# Nanobody mutations against a bacterial Hsp90 activator homologue domain

Target, a bacterial activator of Hsp90 ATPase homologue 1/2-like C-terminal domain-containing protein: MMQKALSISRHINAPRSVVYRALLDPRAIAKWKVPDGMSCQVHAFDAHEGGSFRISLTYDVPTGTGKTTAHTDTYRGRFVKLVPDQQVIEVDEFETADPALQGEMTITITLADADGGTELLATHDGLPRGVSPTDNETGWRMALAKLAALVEAR

Starting binder, a 122-residue nanobody (VHH): QVQLQESGGGLVQAGGSLRLSCAASGNTSRILTAGWYRQAPGKEREFVAGILLTVSTEYADSVKGRFTISRDNAKNTVYLQMNSLKPEDTAVYYCAVSKRLSPFEEENFDYWGQGTQVTVSS

Predicted structure:
């Protein structure tokens, strides 16, 4: 059986504990998990196993390309597994009437010590058919670069 | 350079169990990803099970609930517990490892064992 998960890796020059905390802090998420040109609103965020979250990303300039409305992407999800300093597994879905964008995505972020910092692997499974794998990868590479900058600036 | 040696294969009756071991030697630091593949005669090699670090596991649909992958970092050994064996599980089983966190695709594994034969009779 072939695995079709999209994966992105990144080295981060910070300890796993610092990286892990930023993955689960809504104030950090509002900074790193936001593409350039968008604004982030965290509506709910319960950072425990079984906890839920709801987040909206709004284009700063209306473009008519938003997944929830003309210029806003709203998604909700839950934390399936939290292993301190090692792994976060969440399940996300877009709030949308478009069948091509419906369905749950599983996102797994795994952390290991590497060269005085952290090796991070992000794996995405179940990407909706209407989401470009290339655009999704580009967006995640940008977000992980922001995460690295945020945690390395301390 | 990592060398991998599988053991624990053999002949077993359908419904039986085997435990495969994969001992790693050489430069074994930072083995972060490990997996088991199998190849039956005339077939392509296929994924069986994978483990990321010590806790995150994945299984082929055909073995879910019957096989369990695990590892013991102190012994540099990866295990595959195979229960409720079926004749269709007959294959050469290969262990593989990577020094990076990676998906369980064949191309992501840098080191491979020589294989151990598992034969399940009816």
């Amino acid at each position: 059986m072939m695995q079709k998960a999209l994966s992105i890796s990144r080295h981060i020059n910070a300890p796993r504990s610092v990286v892990y905390r930023a993955l689960l802090d809504p104030r950090a998420i509002a900074k790193w998990k936001v593409p350039d040109g968008m604004s982030c609103q965290v509506h709910a965020f319960d950072a425990h196993e079984g906890g839920s979250f709801r987040i909206s990303l709004t284009y700063d300039v209306p473009t008519g390309t938003g997944k929830t409305t003309a210029h806003t992407d709203t998604y909700r999800g839950r934390f399936v597994k939290l292993v301190p300093d090692q792994q976060v597994i969440e399940v996300d879905e877009f709030e949308t009437a478009d069948p091509a964008l419906q369905g749950e995505m599983t996102i797994t972020i795994t952390l290991a010590d590497a060269d005085g910092g952290t090796e991070l692997l992000a794996t995405h499974d179940g990407l909706p058919r209407g989401v470009s794998p290339t655009d999704n990868e580009t967006g995640w590479r940008m977000a992980l670069a922001k995460l690295a900058a945020l945690v390395e600036a301390r | 350079q990592v060398q991998l040696q599988e053991s624990g294969g053999g002949l077993v009756q359908a419904g039986g169990s085997l435990r495969l071991s994969c001992a790693a030697s050489g430069n074994t630091s930072r083995i972060l990803t490990a997996g088991w593949y199998r190849q039956a005669p005339g077939k392509e090699r296929e994924f069986v099970a994978g483990i990321l670090l010590t806790v995150s596991t994945e299984y082929a649909d055909s073995v879910k609930g019957r096989f369990t992958i695990s590892r013991d970092n102190a012994k540099n050994t990866v295990y595959l517990q195979m229960n409720s064996l079926k004749p269709e599980d007959t294959a050469v089983y290969y262990c593989a490892v990577s020094k990076r966190l990676s998906p369980f695709e064949e191309e992501n594994f840098d080191y491979w064992g020589q294989g151990t034969q598992v034969t399940v009779s009816s």

The site lies mainly on β-strands of the target, including K81, Q86, Q87, T110–A114 and E119–L121, and all three binder CDRs reach it. Numbering is sequential along each chain and follows no antibody scheme.

All structures and binding outcomes here are computational predictions, and none has been measured. Each candidate is made from, and compared with, the best design so far, called the reference.

## L53→M/L101→I

Binder L53, in CDR2, rests against target Q86 and T110. Binder L101, in CDR3, contacts target T110, L111, A112, E119 and L121, and its backbone hydrogen-bonds to E119. The candidate scores below the reference and has no reliable pose. Both replacements remain hydrophobic, so shape may matter, but their effects cannot be separated.

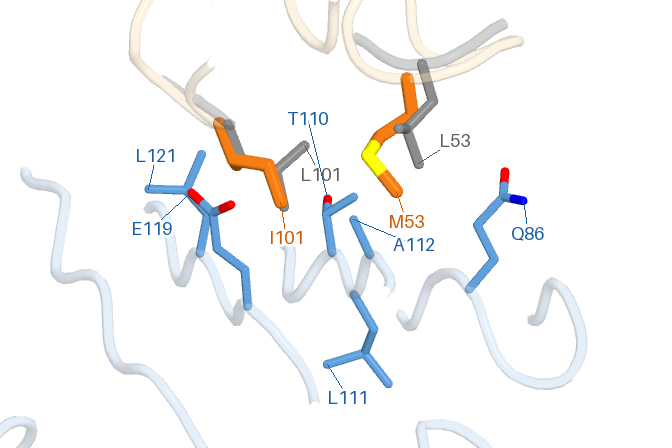
L53→M/L101→I overlaid on the reference pose near target Q86, T110 and L121, with old side chains gray, new ones orange and target residues blue. Dashes in these pictures mark polar contacts in a single prediction; a bond that most other predictions lack is treated as absent in the text.

## R30→S

In CDR1, binder R30 forms a salt bridge with target E119, hydrogen-bonds to the D113 backbone and lies against A114. The mutation is predicted to diminish binding, and the complex becomes uncertain. Serine probably lacks the reach and charge to replace arginine.

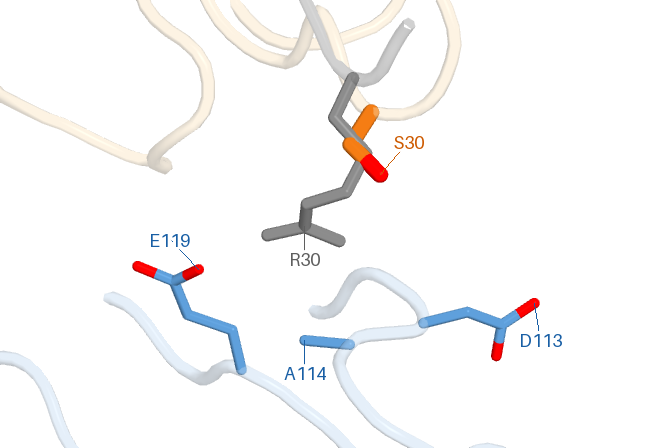
R30→S with target D113, A114 and E119.

## R30→Y/L101→M

This candidate alters both binder R30, which pairs with target E119, and binder L101, which covers the patch around target A112. It is strongly disfavored by the calculation, with no dependable placement. Tyrosine cannot form the salt bridge, though methionine may share the blame.

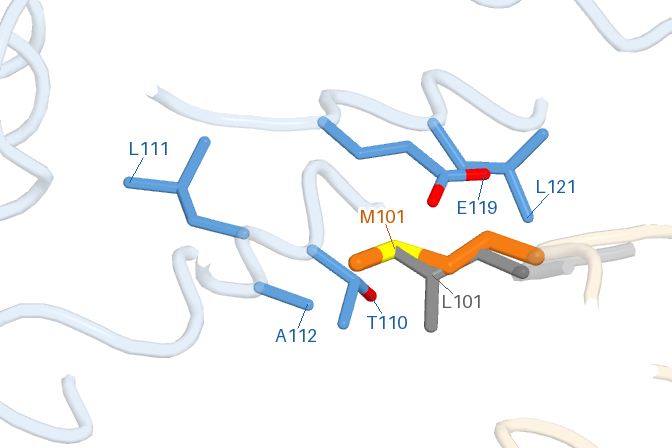
L101→M overlaid on the reference pose beside target T110, A112, E119 and L121.

## E58→A/P103→S

Binder E58, in CDR2, has no persistent target contact, while P103, in CDR3, sits against target S7. The pair scores far below the reference and cannot be positioned confidently. Losing proline's nonpolar surface or an indirect role of the glutamate could be responsible.

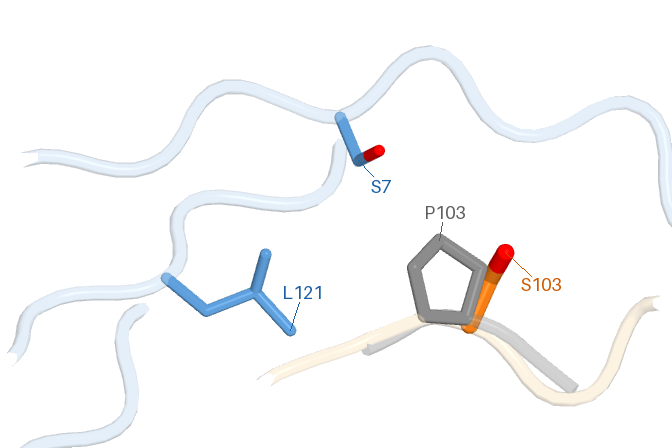
P103→S overlaid on the reference pose near target S7 and L121.

## S102→A/P103→V

In the binder's CDR3, S102 grazes target L121 and P103 contacts target S7. The candidate is predicted to boost binding and becomes the reference. A102 still grazes L121, and V103 lightly meets target S7, L121 and T123. A more nonpolar loop may suit the target leucine, but neither mutation can be credited alone.

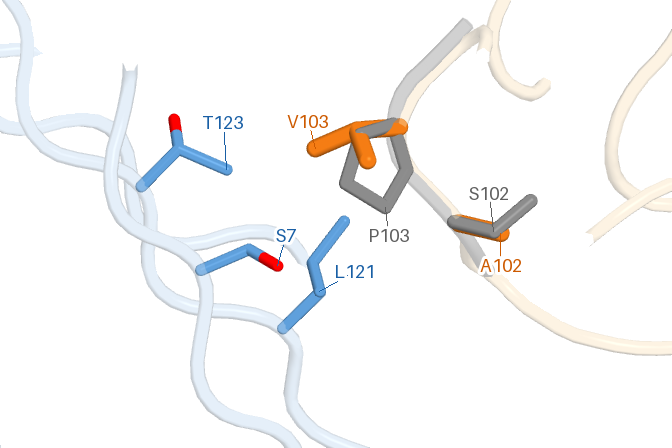
S102→A/P103→V with target S7, L121 and T123.

## L32→V/S56→V

Binder L32, in CDR1, leans on target A112, and S56, in CDR2, hydrogen-bonds to target Q87. The two valines are predicted to be highly damaging, and the binding mode is unresolved. Losing the serine hydroxyl is a plausible cause, although position 32 may contribute.

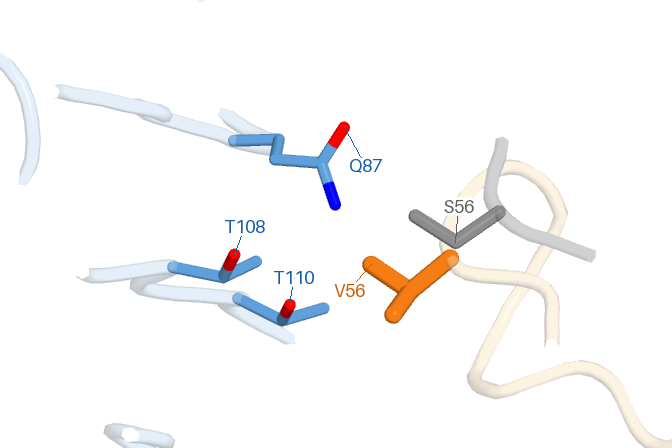
S56→V with target Q87, T108 and T110.

## L101→F

Binder L101 lies across the target strands that carry A112 and L121. With phenylalanine, the candidate is far inferior by the score and lacks a trustworthy pose. The rigid ring may be too large for the space leucine occupies.

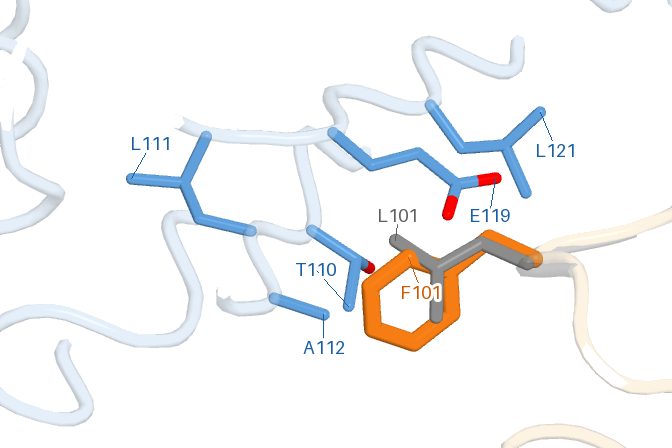
L101→F overlaid on the reference pose among target T110, A112, E119 and L121.

## V55→Y

Binder V55, in CDR2, nestles against target Q86 and Q87, and its backbone hydrogen-bonds to target K81. Tyrosine is predicted to diminish binding sharply, with no clear docking. Its bulk could push the backbone away from the lysine.

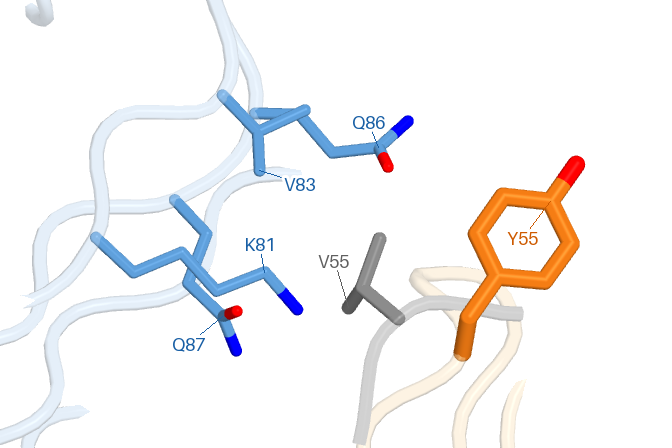
V55→Y overlaid on the reference pose near target K81, V83, Q86 and Q87.

## L101→M

Methionine alone now replaces the binder leucine that spans target T110–A112, E119 and L121. The calculation disfavors it. M101 keeps those contacts and the backbone hydrogen bond to E119, and also reaches target L120. The contacts do not explain the decline; the flexible chain may cost more to immobilize.

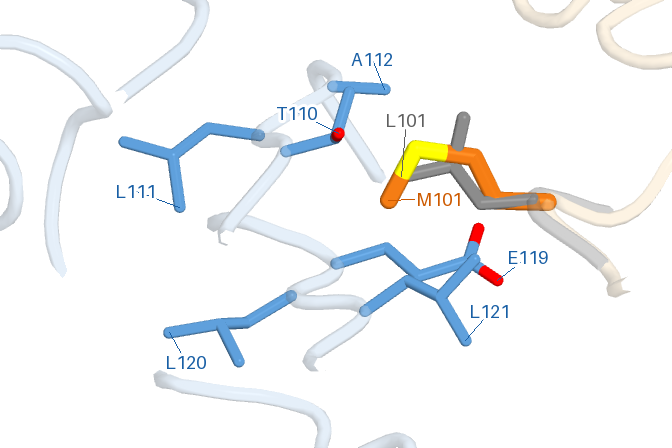
L101→M with target T110, A112, E119, L120 and L121.

## T28→I

Binder T28, in CDR1, makes no lasting contact with the target. The mutation is predicted to be tolerated, scoring about level with the reference, and is not carried forward. I28 also stays clear of the target, which likely accounts for the neutral result.

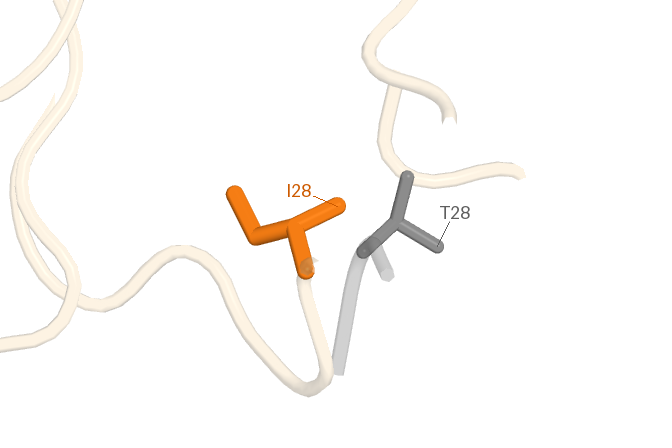
T28→I, with no target residue near enough to draw.

## L53→H/L101→E

Binder L53 and L101 both touch target T110, and L101 extends to E119 and L121. This candidate scores far below the reference, with its orientation undetermined. Both mutations add polarity where leucine had packed, and the new glutamate could repel target E119.

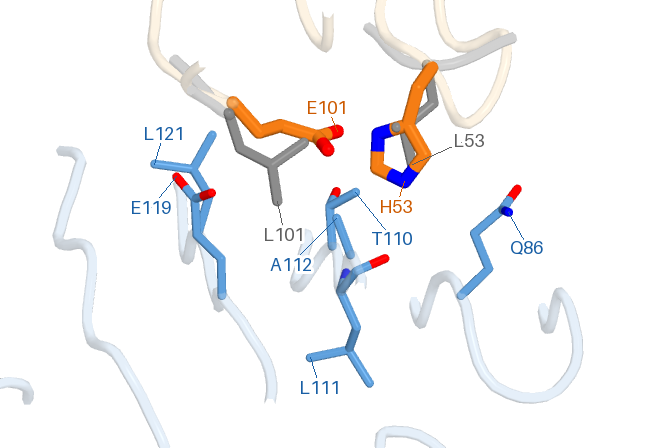
L53→H/L101→E overlaid on the reference pose near target Q86, T110, E119 and L121.

## S56→K

The mutation replaces the binder serine that hydrogen-bonds to target Q87. It is heavily disfavored by the calculation, and no convincing complex emerges. Lysine can donate hydrogen bonds but is probably too long to reproduce this one.

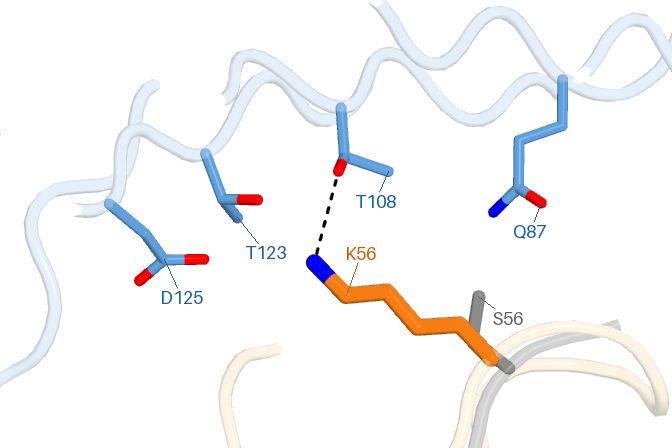
S56→K with target Q87, T108, T123 and D125.

## L32→N

Binder L32 offers a nonpolar contact to target A112. Asparagine is predicted to be advantageous, and the candidate becomes the reference. N32 brushes target A112 and E119, while binder R30 loses its contact with target A114 and its salt bridge to E119. An amide may suit the neighboring carboxylate better than leucine does, though the contacts alone do not explain the gain.

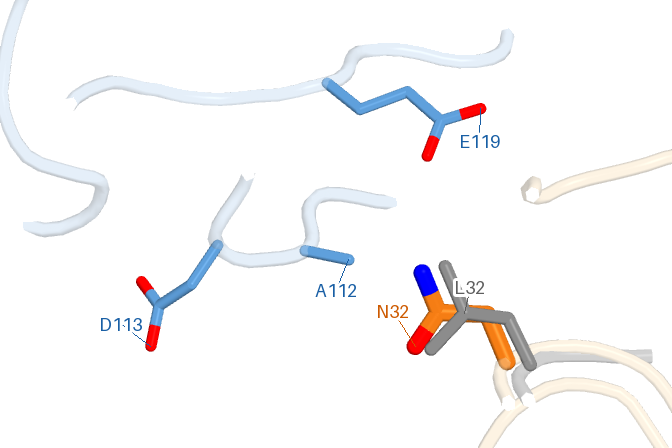
L32→N with target A112, D113 and E119.

## L53→F/L101→P

Binder L53 rests on target T110, and binder L101 supplies packing and a backbone hydrogen bond to target E119. The pair is predicted to be severely damaging and yields no credible pose. Proline removes the backbone NH and constrains the loop, while phenylalanine may crowd the CDR2 contact.

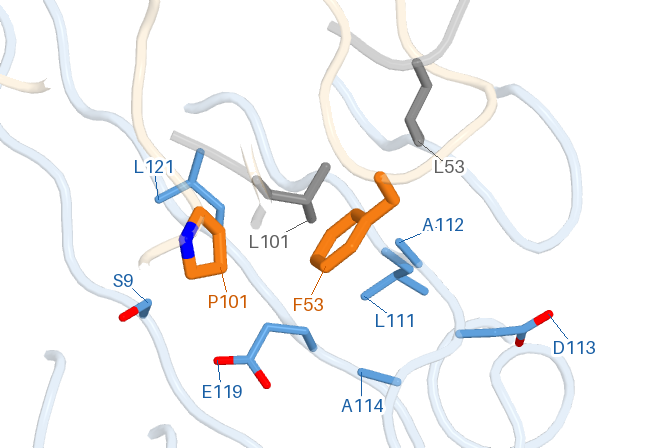
L53→F/L101→P with target L111, A112, E119 and L121.

## R100→L

Binder R100, in CDR3, makes only marginal contact with target E119. Leucine is nevertheless far inferior by the score, leaving the placement in doubt. So light a contact explains little, but arginine may complement the acidic surface or support the loop.

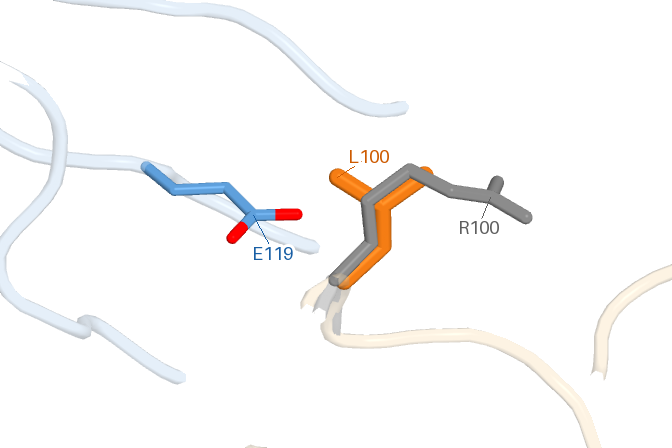
R100→L overlaid on the reference pose beside target E119.

## L101→T

Threonine takes the place of the binder leucine lying over target T110–A112, E119 and L121. The candidate scores far below the reference and has no well-defined pose. A short, polar, β-branched side chain probably cannot cover this patch.

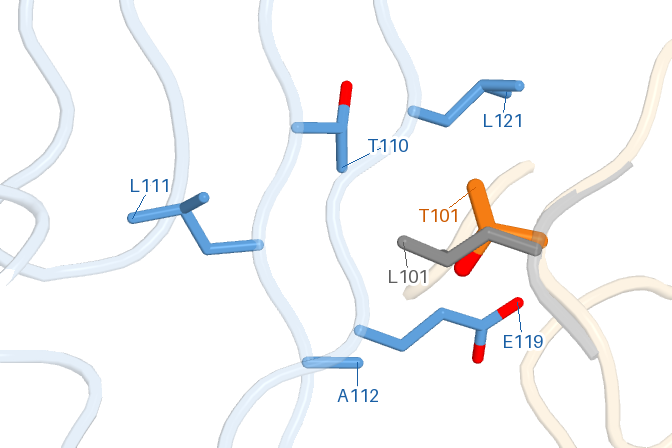
L101→T overlaid on the reference pose among target T110, A112, E119 and L121.

## S98→V

Binder S98, early in CDR3, has no stable contact with the target. Valine is favored by the calculation, and this candidate becomes the reference. V98 does not engage the target either, but binder L53 gains contact with target A112, and binder V55 with target Q86. The effect appears indirect, perhaps through the way the loops settle.

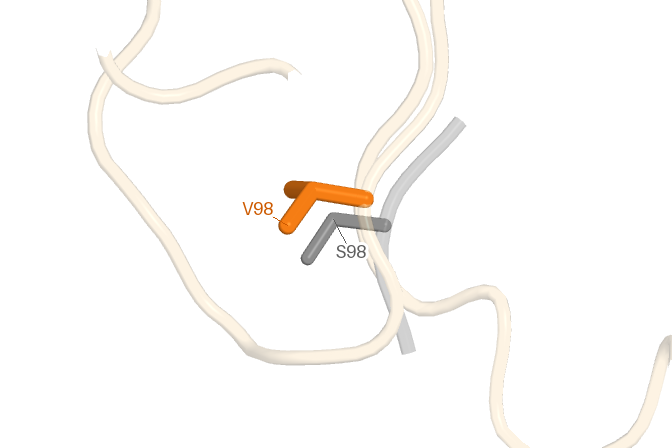
S98→V, with no target residue within drawing range.

## L53→W

Binder L53 now lies against target Q86, T110 and A112. Tryptophan is predicted to diminish binding greatly, and the model offers no firm arrangement. The indole is likely too bulky for this position.

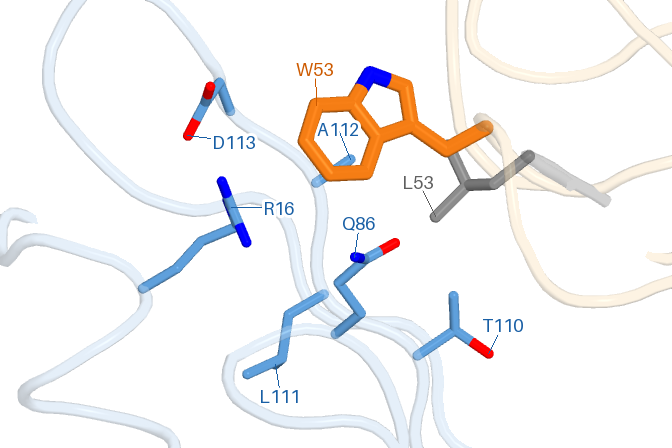
L53→W with target Q86, T110, L111 and A112.

## The final design

The best design carries L32→N/S98→V/S102→A/P103→V: QVQLQESGGGLVQAGGSLRLSCAASGNTSRINTAGWYRQAPGKEREFVAGILLTVSTEYADSVKGRFTISRDNAKNTVYLQMNSLKPEDTAVYYCAVVKRLAVFEEENFDYWGQGTQVTVSS

It scores far above the starting nanobody, and its predicted interface is moderately confident. In this model, binder R30 again contacts target A114 and forms its salt bridge with target D115, while binder N32 hydrogen-bonds to target E119.

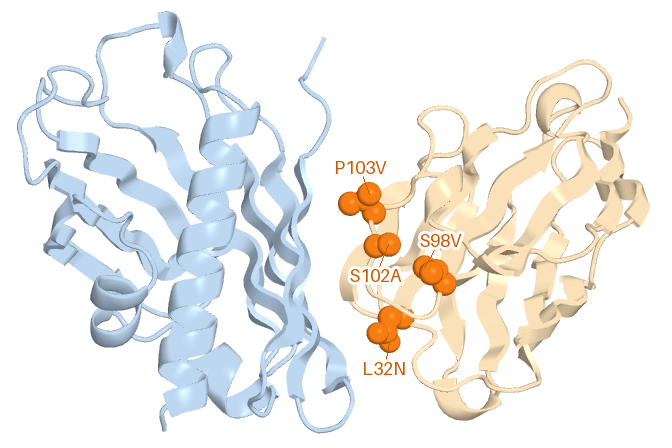
The final complex, with the target pale blue, the binder pale orange and side chains that differ from the start as orange spheres.

## What the target asks of a binder

The predictions favor leucine at binder position 101, covering target T110–A112 and L121 with a backbone hydrogen bond to E119. Methionine, phenylalanine and threonine each score below it as single mutations.

In CDR2, they favor moderate-sized aliphatic residues: binder L52 against target T110 and L121, L53 against target Q86, T110 and A112, and V55 beside target K81, Q86 and Q87. Binder S56 supplies a short hydrogen-bonding side chain for target Q87. L52 is never varied, so its role rests on contacts alone.

Near target D115 and E119, the calculation prefers arginine at binder positions 30 and 100 and asparagine at 32. It also favors the small nonpolar CDR3 residues V98, A102 and V103, the last two assessed only together.

The predictions argue against large aromatic rings at binder positions 53, 55 and 101, lysine at 56, and removal of the positive charges facing the target's acidic residues.